The target was a universal stress protein from Burkholderiaceae, and the binder was a 65-residue minibinder. The site comprised an exposed strand near the target's C-terminus, a neighbouring helix and nearby loops.

Target sequence: MYANILVAVDGSEASKYAVNEAIRIAKLSGGKLTAVHVLDQSAAFTYAGACDPHLLTDTARQVGRRFLDEACAKMQALDVVGDSEIIETQGIGEDVASCLARCASRLRAELVVMGTHGRRGMRRMVIGSVAERFLRQSTCPVLLIRETWTGA

Starting binder: DDDDDDDDGSRVMYRIIKKLKGGKELIIYLYFKKKKHYDLLELLLKIFKKEKEENEDVDFEVEKF

Structure prediction before any mutation:
Amino acid sequence: MYANILVAVDGSEASKYAVNEAIRIAKLSGGKLTAVHVLDQSAAFTYAGACDPHLLTDTARQVGRRFLDEACAKMQALDVVGDSEIIETQGIGEDVASCLARCASRLRAELVVMGTHGRRGMRRMVIGSVAERFLRQSTCPVLLIRETWTGA
Amino acid sequence: DDDDDDDDGSRVMYRIIKKLKGGKELIIYLYFKKKKHYDLLELLLKIFKKEKEENEDVDFEVEKF
Repeated sequence: MYANILVAVDGSEASKYAVNEAIRIAKLSGGKLTAVHVLDQSAAFTYAGACDPHLLTDTARQVGRRFLDEACAKMQALDVVGDSEIIETQGIGEDVASCLARCASRLRAELVVMGTHGRRGMRRMVIGSVAERFLRQSTCPVLLIRETWTGA
Repeated sequence: DDDDDDDDGSRVMYRIIKKLKGGKELIIYLYFKKKKHYDLLELLLKIFKKEKEENEDVDFEVEKF
């Protein structure tokens, strides 16, 4: 049984469909769904000597919370036991995929659901770079979602 | 982790094409390594079958690749 399910949310259309599919799985498995948004802090560290990195991340955090609020509203509307969490990359050397893998390990996720592509999506590509890097690290099943049009 | 006898190191990959109203499709890739996770494929197929039963505009196709 898939008791702990993680879905990655970044505001893209692909992540919206990923949330929908994760909700369907959680409903049937009886599992808890955690929606996670990763804040990539690497740009803030680049400017640490010139500006307050907290000012740069506060705006990004507010945007991420809006993505998660939308996901949580769907979970609540469909009676799925769920939670949401913003997680931040640690230091300059941790990328988004590694941060997500760390979160999945901490939450003891038995399934990770994510979009194949970020906000720009590539129609002919199978998976995006974050998804590919995450697959190299993941020890649990991964479900990748993207949308397309018939005949595309 | 403890039941890894079936893990041959190869990743199992399935592609499921869910066809929706208006020519929209979802392409769903399922990746796993252990034979015990075929139960996830079965769970997904139950979900899609139920969705198809409840909505005549929905169809799906499954392919291992």

In the starting model, the binder's second strand paired with the target through backbone hydrogen bonds to Val142, Leu144, Arg146, Thr148 and Thr150. The binder's helix covered a largely hydrophobic patch formed by target Tyr2, Ile25, Leu28, Leu111, Pro141 and Leu143. Binder Lys18 and Glu51 made salt bridges with target Glu21 and Arg24, respectively.

All structures and binding effects described here were computed, not measured. Each trial applied several binder mutations to the best design so far, called the reference.

## Trial 1

Arg11 went to Tyr, Met13 to Ser and Lys36 to Pro. Loop residue Arg11 had only grazed target Leu135, and the other two had no steady contact. The set was predicted to impair binding. Tyr11 lay against target Leu135 and hydrogen-bonded to its backbone, while binder Lys33 bonded to the backbone of target Arg136. These gains did not explain the result, though proline may have strained the binder's helix.

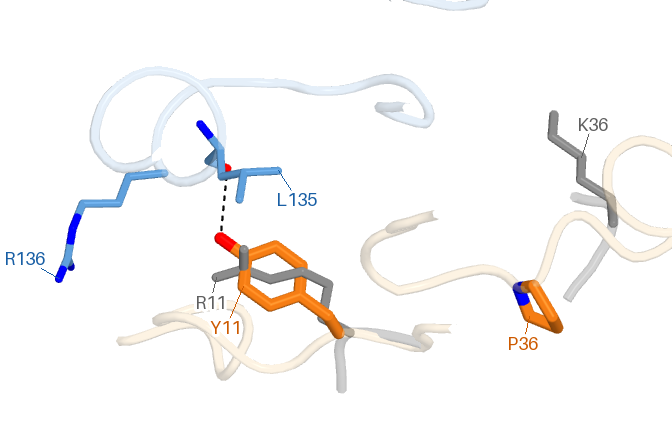
Arg11 to Tyr and Lys36 to Pro, with old side chains gray, new ones orange, and target Leu135 and Arg136 blue. Each close-up shows one of several predicted models, with close polar atoms joined by dashes; only those that persist from model to model count as bonds in the text.

## Trial 2

The mutations were Glu25 to Ala, Leu26 to Val and Phe32 to Gln in the pairing strand, and Phe48 to Trp in the helix. On the target, Glu25 had touched Thr150, Leu26 Tyr17 and Glu147, and Phe32 Pro141; Phe48 had scarcely reached Glu21. Predicted binding was greatly impaired. Trp48 hydrogen-bonded to target Glu21, but Ala25 and Val26 lost their packing on Thr150 and Glu147, and binder Ile28 left target Leu143. Thinner packing along the strand probably outweighed the new bond.

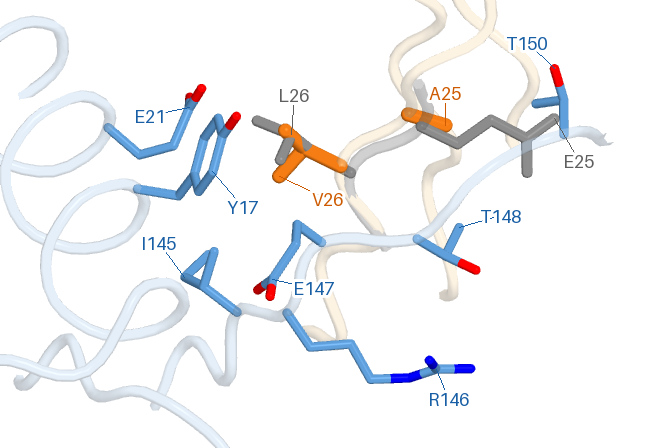
Leu26 to Val and Glu25 to Ala, with target Tyr17, Glu147, Thr148 and Thr150.

## Trial 3

Arg11 to Tyr was combined with Gly23 to Phe and Glu25 to His. Arg11 had grazed target Leu135, while strand residues Gly23 and Glu25 had both contacted target Thr150. Together they were predicted to impair binding. The strand pairing survived, but a second hydrogen bond from position 23 to Thr150 and the packing from position 25 disappeared, which may have loosened this end. Tyr11 found no steady contact.

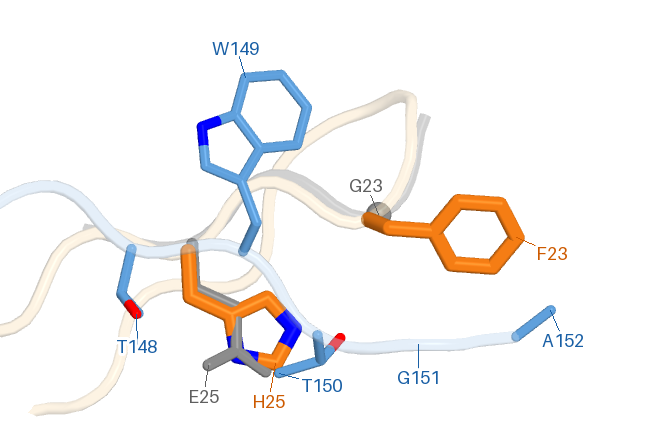
Glu25 to His and Gly23 to Phe, with target Thr148, Trp149 and Thr150.

## Trial 4

Asp5 went to Lys, Lys24 to Phe, Ile28 to Leu and Lys50 to Gln. In the strand, Lys24 had touched target Tyr17 and Trp149, hydrogen-bonding to the former, and Ile28 had rested on target Glu21, Leu143 and Ile145. Asp5 and Lys50 had no lasting contact.

The combination was predicted to improve binding and became the reference. Phe24 gave up the hydrogen bond but nestled against target Tyr17, Glu147 and Trp149, while binder Leu28 kept isoleucine's partners. A ring plausibly suited these two aromatic neighbours better than lysine, although no mutation was tested alone.

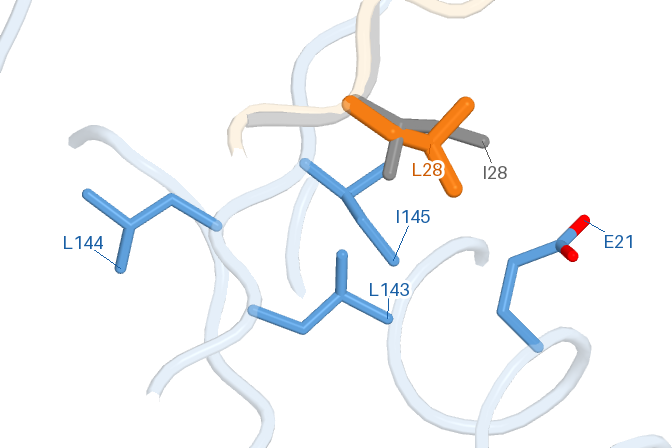
Ile28 to Leu, with target Glu21, Leu143 and Ile145.

## Trial 5

This trial changed Lys33 to Phe, Leu40 to Ile and Glu51 to Gln. Loop residue Lys33 had no steady partner. From the helix, Leu40 had covered target Tyr2, Leu111 and Pro141, and Glu51 had paired with target Arg24. Predicted binding was essentially unchanged, so the reference stayed. Ile40 kept the same neighbours and Phe33 reached target Thr139 and Cys140. That packing may have offset losing the salt bridge and binder Asp39's hydrogen bond to target Tyr2.

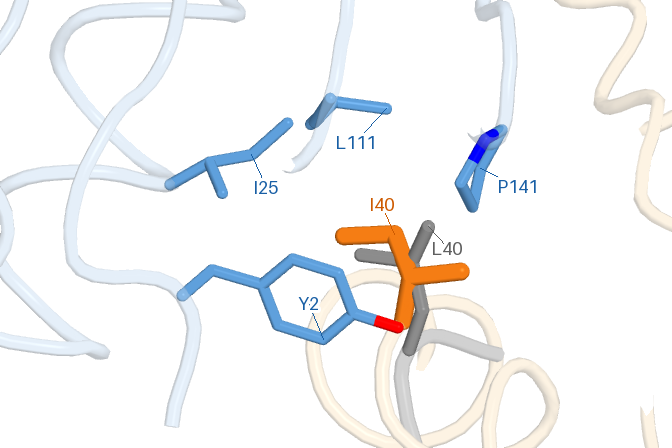
Leu40 to Ile, with target Tyr2, Leu111 and Pro141.

## Trial 6

Gly23 went to Met, Tyr29 to Trp, His37 to Leu and Lys46 to Trp. Their target partners had been Thr150 for Gly23, Thr116 and Leu144 for Tyr29, Tyr2 and Pro141 for His37, and Leu28 for Lys46. The changes were predicted to impair binding severely. The binder could not be placed reliably, so crowding by the larger side chains remained a guess.

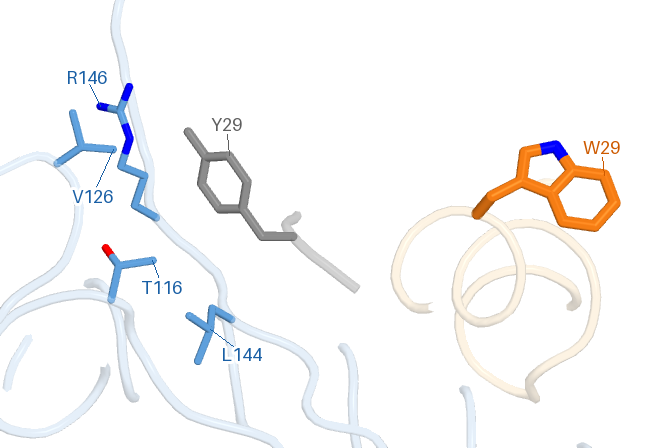
Tyr29 to Trp, laid onto the reference pose, with target Thr116, Val126 and Leu144.

## Trial 7

The strand took Phe24 to Gln, Leu26 to Arg and Leu28 to Pro, and the helix took Ile47 to Leu. The strand residues had covered the target around Tyr17, Leu143 and Trp149, while Ile47 had touched target Arg24, Ile25 and Leu28. Binding was predicted to be much impaired, and no dependable complex emerged. Proline lacks a backbone amide hydrogen and fits strands poorly, making it one plausible cause.

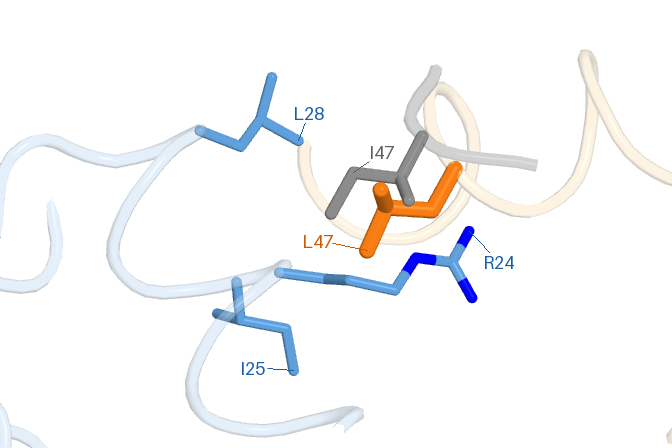
Ile47 to Leu, with target Arg24, Ile25 and Leu28.

## Trial 8

Binder Leu28 went to Trp, Tyr29 to His and Asp39 to Leu. The leucine had contacted target Glu21, Leu143 and Ile145, the tyrosine Thr116 and Leu144, and the aspartate had hydrogen-bonded to Tyr2. These mutations were predicted to impair binding. Trp28 added a hydrogen bond to target Glu21 and reached Ile25, His29 shifted to target Met125, and Leu39 hardly met Tyr2. Binder Leu43, Leu44 and Lys46 all lost contacts, suggesting that the bulky indole displaced the helix.

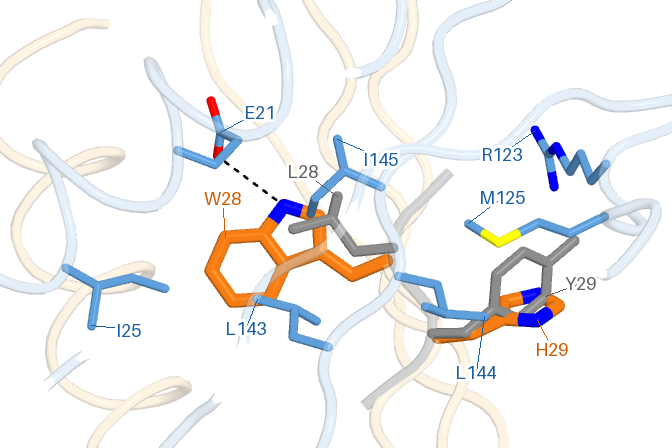
Leu28 to Trp and Tyr29 to His, with target Glu21, Ile25, Met125 and Leu143.

## Trial 9

The mutations were Arg11 to Tyr, Phe24 to Asn, Leu43 to Val and Glu51 to Leu. In the reference, Arg11 had bonded to the backbone of target Leu135, Phe24 had lain against target Tyr17, Glu147 and Trp149, and Leu43 and Glu51 had met target Leu28 and Arg24. A large impairment of binding was predicted. Asn24 hydrogen-bonded to Glu147 but lost Tyr17, Val43 switched to target Tyr2, and Leu51 could not form the salt bridge. Tyr11's bond to the backbone of target Ser138 apparently did not compensate.

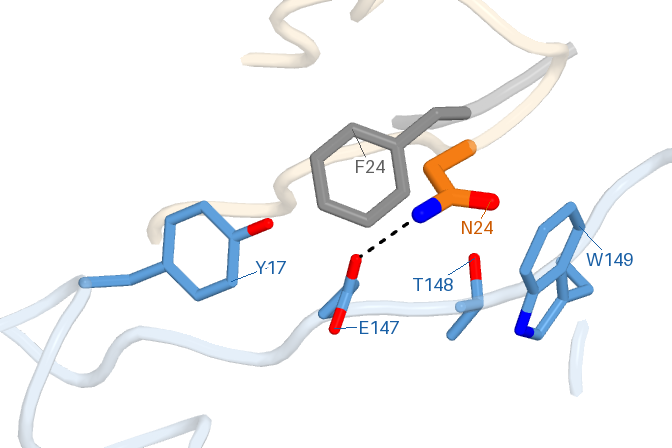
Phe24 to Asn, with target Tyr17, Glu147 and Trp149.

## Trial 10

Arg11 went to Met, Tyr29 to Val, His37 to Leu and Asp39 to Trp. Arg11 had bonded to target Leu135, Tyr29 had touched target Thr116 and Leu144, and both helix residues had hydrogen-bonded to target Tyr2. The set was predicted to impair binding strongly. Val29 kept its backbone pairing and touched target Met125, but the other three made little or no contact. Losing both polar partners of Tyr2 probably contributed.

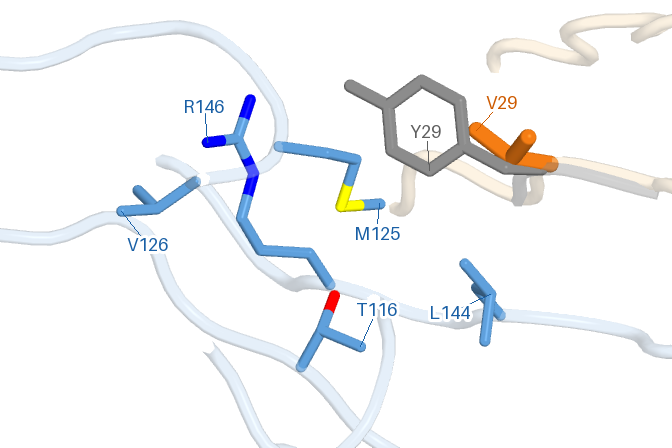
Tyr29 to Val, with target Thr116, Met125 and Leu144.

## Trial 11

Glu25 to Asn, Leu26 to Tyr and Leu43 to Tyr came together. On the target, Glu25 had engaged Thr148 and Thr150, Leu26 Tyr17 and Glu147, and Leu43 Leu28. Computed binding was sharply impaired, with no trustworthy placement of the binder. The tyrosines may have been too large for spaces that held leucines.

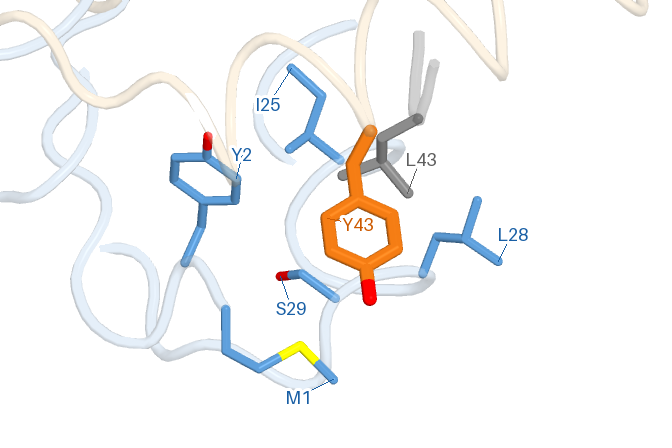
Leu43 to Tyr, laid onto the reference pose, with target Tyr2, Ile25 and Leu28.

## Trial 12

Glu25 went to Ser, Ile27 to Asn and Leu44 to Trp. The first two had run alongside target Arg146, Thr148 and Thr150, and Leu44 had sat on target Ile25 and Leu143. This was predicted to impair binding greatly, and the new contacts could not be established. Serine and asparagine may have weakened the strand, or tryptophan may have overfilled the space beneath the helix.

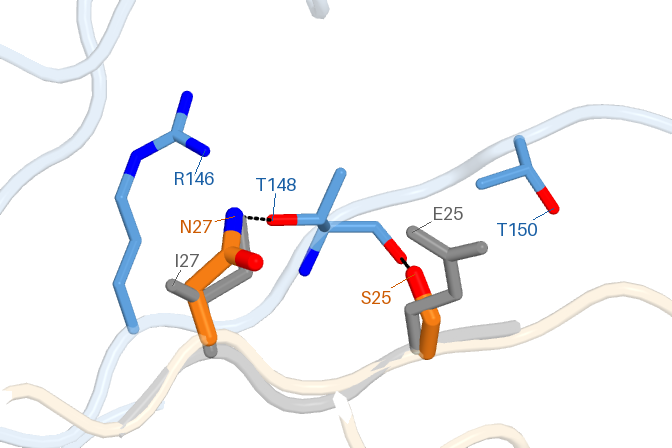
Ile27 to Asn and Glu25 to Ser, with target Arg146, Thr148 and Thr150.

## Trial 13

The changes were Leu26 to Asp, Tyr29 to Phe, Tyr31 to Met and Asp39 to Ile. Leu26 had touched target Tyr17 and Glu147, the tyrosines had covered target Thr116, Leu135 and Leu144, and Asp39 had bonded to target Tyr2. Modelled binding was heavily impaired, and the bound arrangement was uncertain. One possible cause was Asp26 bringing a negative charge beside target Glu147.

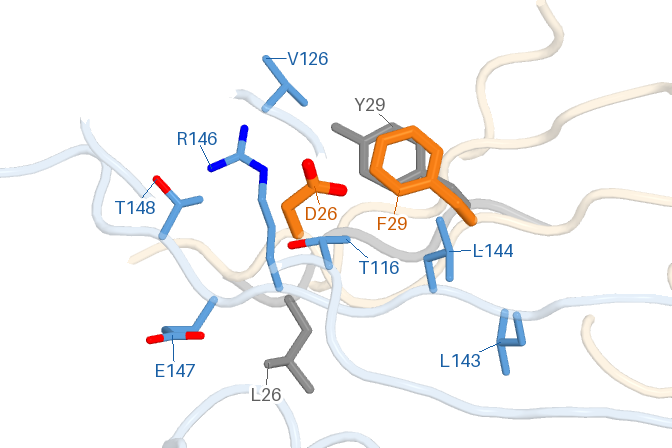
Leu26 to Asp and Tyr29 to Phe, laid onto the reference pose, with target Thr116, Leu144 and Glu147.

## Trial 14

Phe32 went to Leu, Leu40 to Ile and Glu51 to Met. Phe32 and Leu40 had shared target Pro141, and Glu51 had formed the salt bridge with target Arg24. The three were predicted to impair binding markedly. Each kept its packing partners and Ile40 added a backbone hydrogen bond to target Tyr2, but the salt bridge vanished. Trial 5 had tolerated both Ile40 and loss of that bridge, so suspicion fell on Leu32 or Met51, though the contacts showed no clear cause.

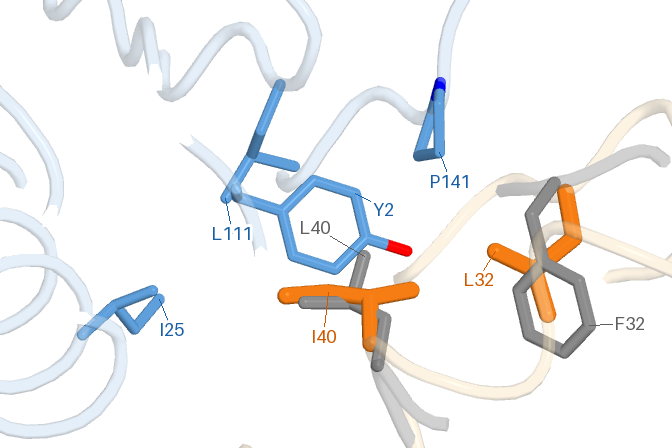
Leu40 to Ile and Phe32 to Leu, with target Tyr2, Leu111 and Pro141.

## Trial 15

This trial made Lys18 to His, Tyr29 to Leu, Phe32 to Tyr and Lys46 to Glu. Lys18, on the first strand, had paired with target Glu21. The others' target partners had been Thr116 and Leu144 for Tyr29, Pro141 for Phe32, and Leu28 for Lys46. Predicted binding was severely impaired, and no reliable pose resulted. Histidine, being mostly neutral, probably could not sustain the salt bridge, but either aromatic replacement could also have mattered.

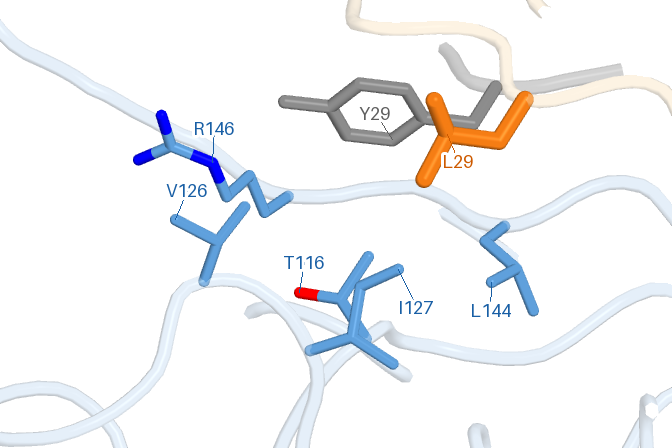
Tyr29 to Leu, laid onto the reference pose, with target Thr116, Val126 and Leu144.

## Trial 16

Phe24 went to Met, Glu25 to Leu and Phe32 to Leu. Phe24 had lain by target Tyr17 and Trp149, Glu25 by Thr150, and Phe32 by Pro141. The mutations were predicted to impair binding greatly, leaving the binder's position unresolved. Removing a ring from each end of the strand may have loosened it, and Leu32 was a suspect shared with trial 14.

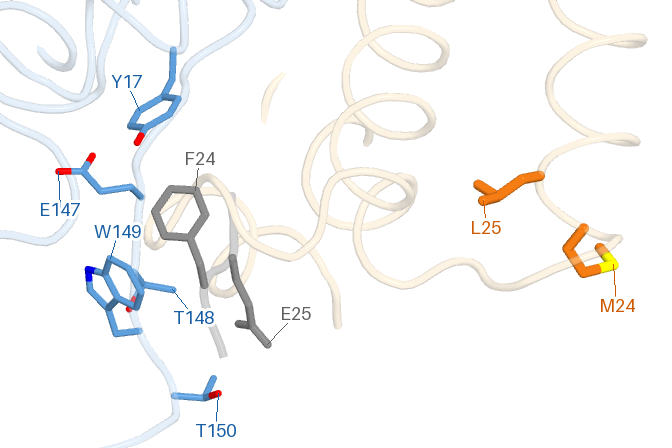
Phe24 to Met and Glu25 to Leu, laid onto the reference pose, with target Tyr17, Trp149 and Thr150.

## Trial 17

The mutations were Phe24 to Tyr, Ile27 to Phe, Tyr29 to Ile and His37 to Met. On the target, Phe24 had met Tyr17, Glu147 and Trp149, Ile27 Arg146 and Thr148, Tyr29 Thr116 and Leu144, and His37 Tyr2 and Pro141. A severe impairment of binding was predicted, without a credible complex to inspect. The new strand residues all generally suit strands, so side-chain fit or the loss of histidine's hydrogen bond seemed likelier causes.

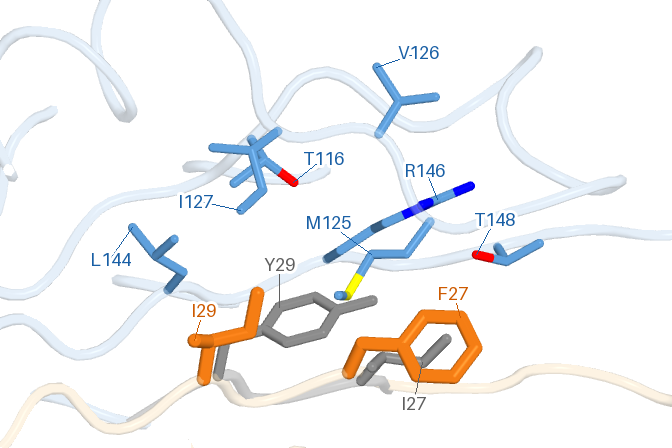
Tyr29 to Ile and Ile27 to Phe, with target Thr116, Leu144, Arg146 and Thr148.

## Trial 18

Tyr14 went to Phe, Ile47 to Val and Phe65 to Leu. Only helix residue Ile47 had steady contacts, with target Arg24, Ile25 and Leu28. The set was predicted to improve binding and became the reference.

Val47 kept all three partners, and binder Leu43 gained target Tyr2. Binder Tyr29 and Tyr31 lost their packing against target Leu144, as did Lys46 against target Leu28. The smaller valine may have let the helix settle, but the contacts gave no clear explanation, and the other two mutations could have acted through the binder's fold.

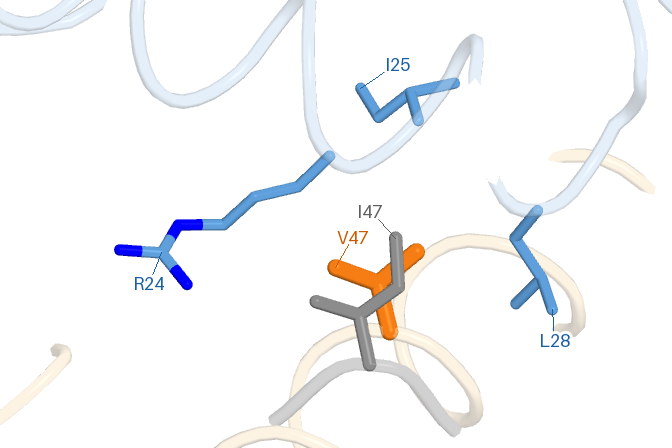
Ile47 to Val, with target Arg24, Ile25 and Leu28.

## Trial 19

Gly23 went to Tyr, Phe24 to Asp, Lys33 to Val and His37 to Asn. Gly23, Lys33 and His37 had hydrogen-bonded to target Thr150, Ser138 and Tyr2, respectively, and Phe24 had covered target Tyr17, Glu147 and Trp149. The changes were predicted to impair binding strongly. Those bonds and the aromatic packing disappeared, as did binder Lys18's salt bridge. Asp24 made only a backbone hydrogen bond to target Thr148, Tyr23 brushed target Ala152, and Val33 touched target Thr139. The end of the strand appeared to have slipped.

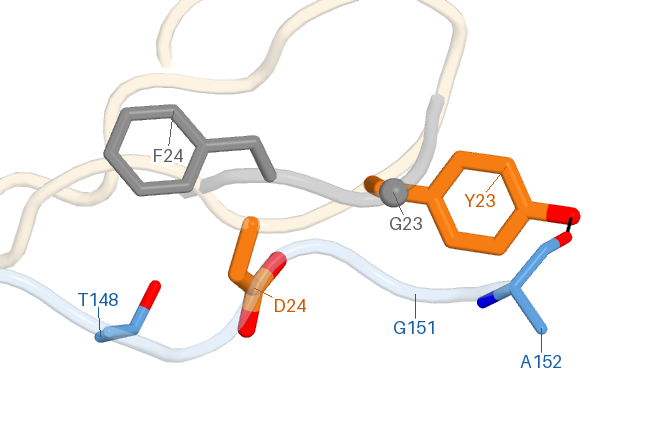
Phe24 to Asp and Gly23 to Tyr, with the old binder laid onto the new pose beside target Thr148, Gly151 and Ala152.

## The best design

The best design came from trial 18 and was predicted to bind better than the start, with a confidently modelled interface. It carried Asp5 to Lys, Lys24 to Phe, Ile28 to Leu and Lys50 to Gln from trial 4, plus Tyr14 to Phe, Ile47 to Val and Phe65 to Leu.

Final binder: DDDDKDDDGSRVMFRIIKKLKGGFELILYLYFKKKKHYDLLELLLKVFKQEKEENEDVDFEVEKL

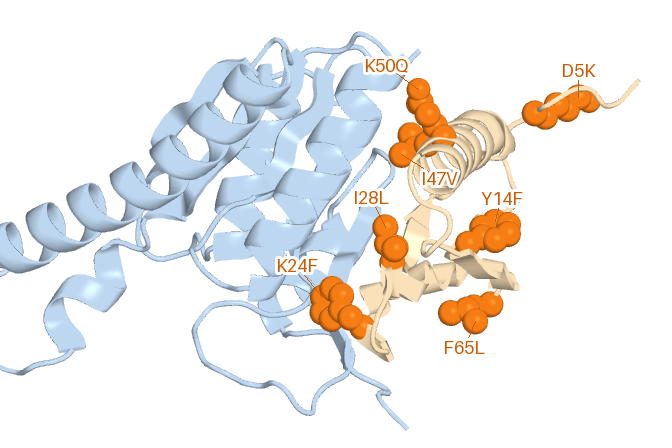
The final complex, with the target pale blue, the binder pale orange, and side chains that differ from the start as orange spheres.

## What the predictions favored

Because mutations always came in groups, preferences at single positions remained inferences. The predictions favored a strand spanning binder positions 23 to 32, paired with the target's backbone from Val142 to Thr150. Along it, they favored glycine at 23, phenylalanine at 24 against target Tyr17 and Trp149, and medium-sized aliphatic residues at 26, 27 and 28. Every set that replaced binder Glu25, Tyr29 or Phe32 was predicted to impair binding.

On the binder's helix, the predictions favored polar His37 and Asp39 as hydrogen-bond partners for target Tyr2, and aliphatic side chains at 40, 43, 44 and 47 over the hydrophobic patch, with valine sufficient at 47. Binder Lys18 and Glu51 complemented target Glu21 and Arg24, although one variant lost the latter bridge at no net predicted cost.

The predictions disfavored sets that put proline in the pairing strand, polar residues at binder positions 24, 26 or 27, large aromatics at 28, 43 or 44, or hydrophobic residues at 37 or 39. New contacts did not reliably help: both predicted gains came with the strand pairing, the hydrogen bonds to target Tyr2 and most of the hydrophobic packing intact.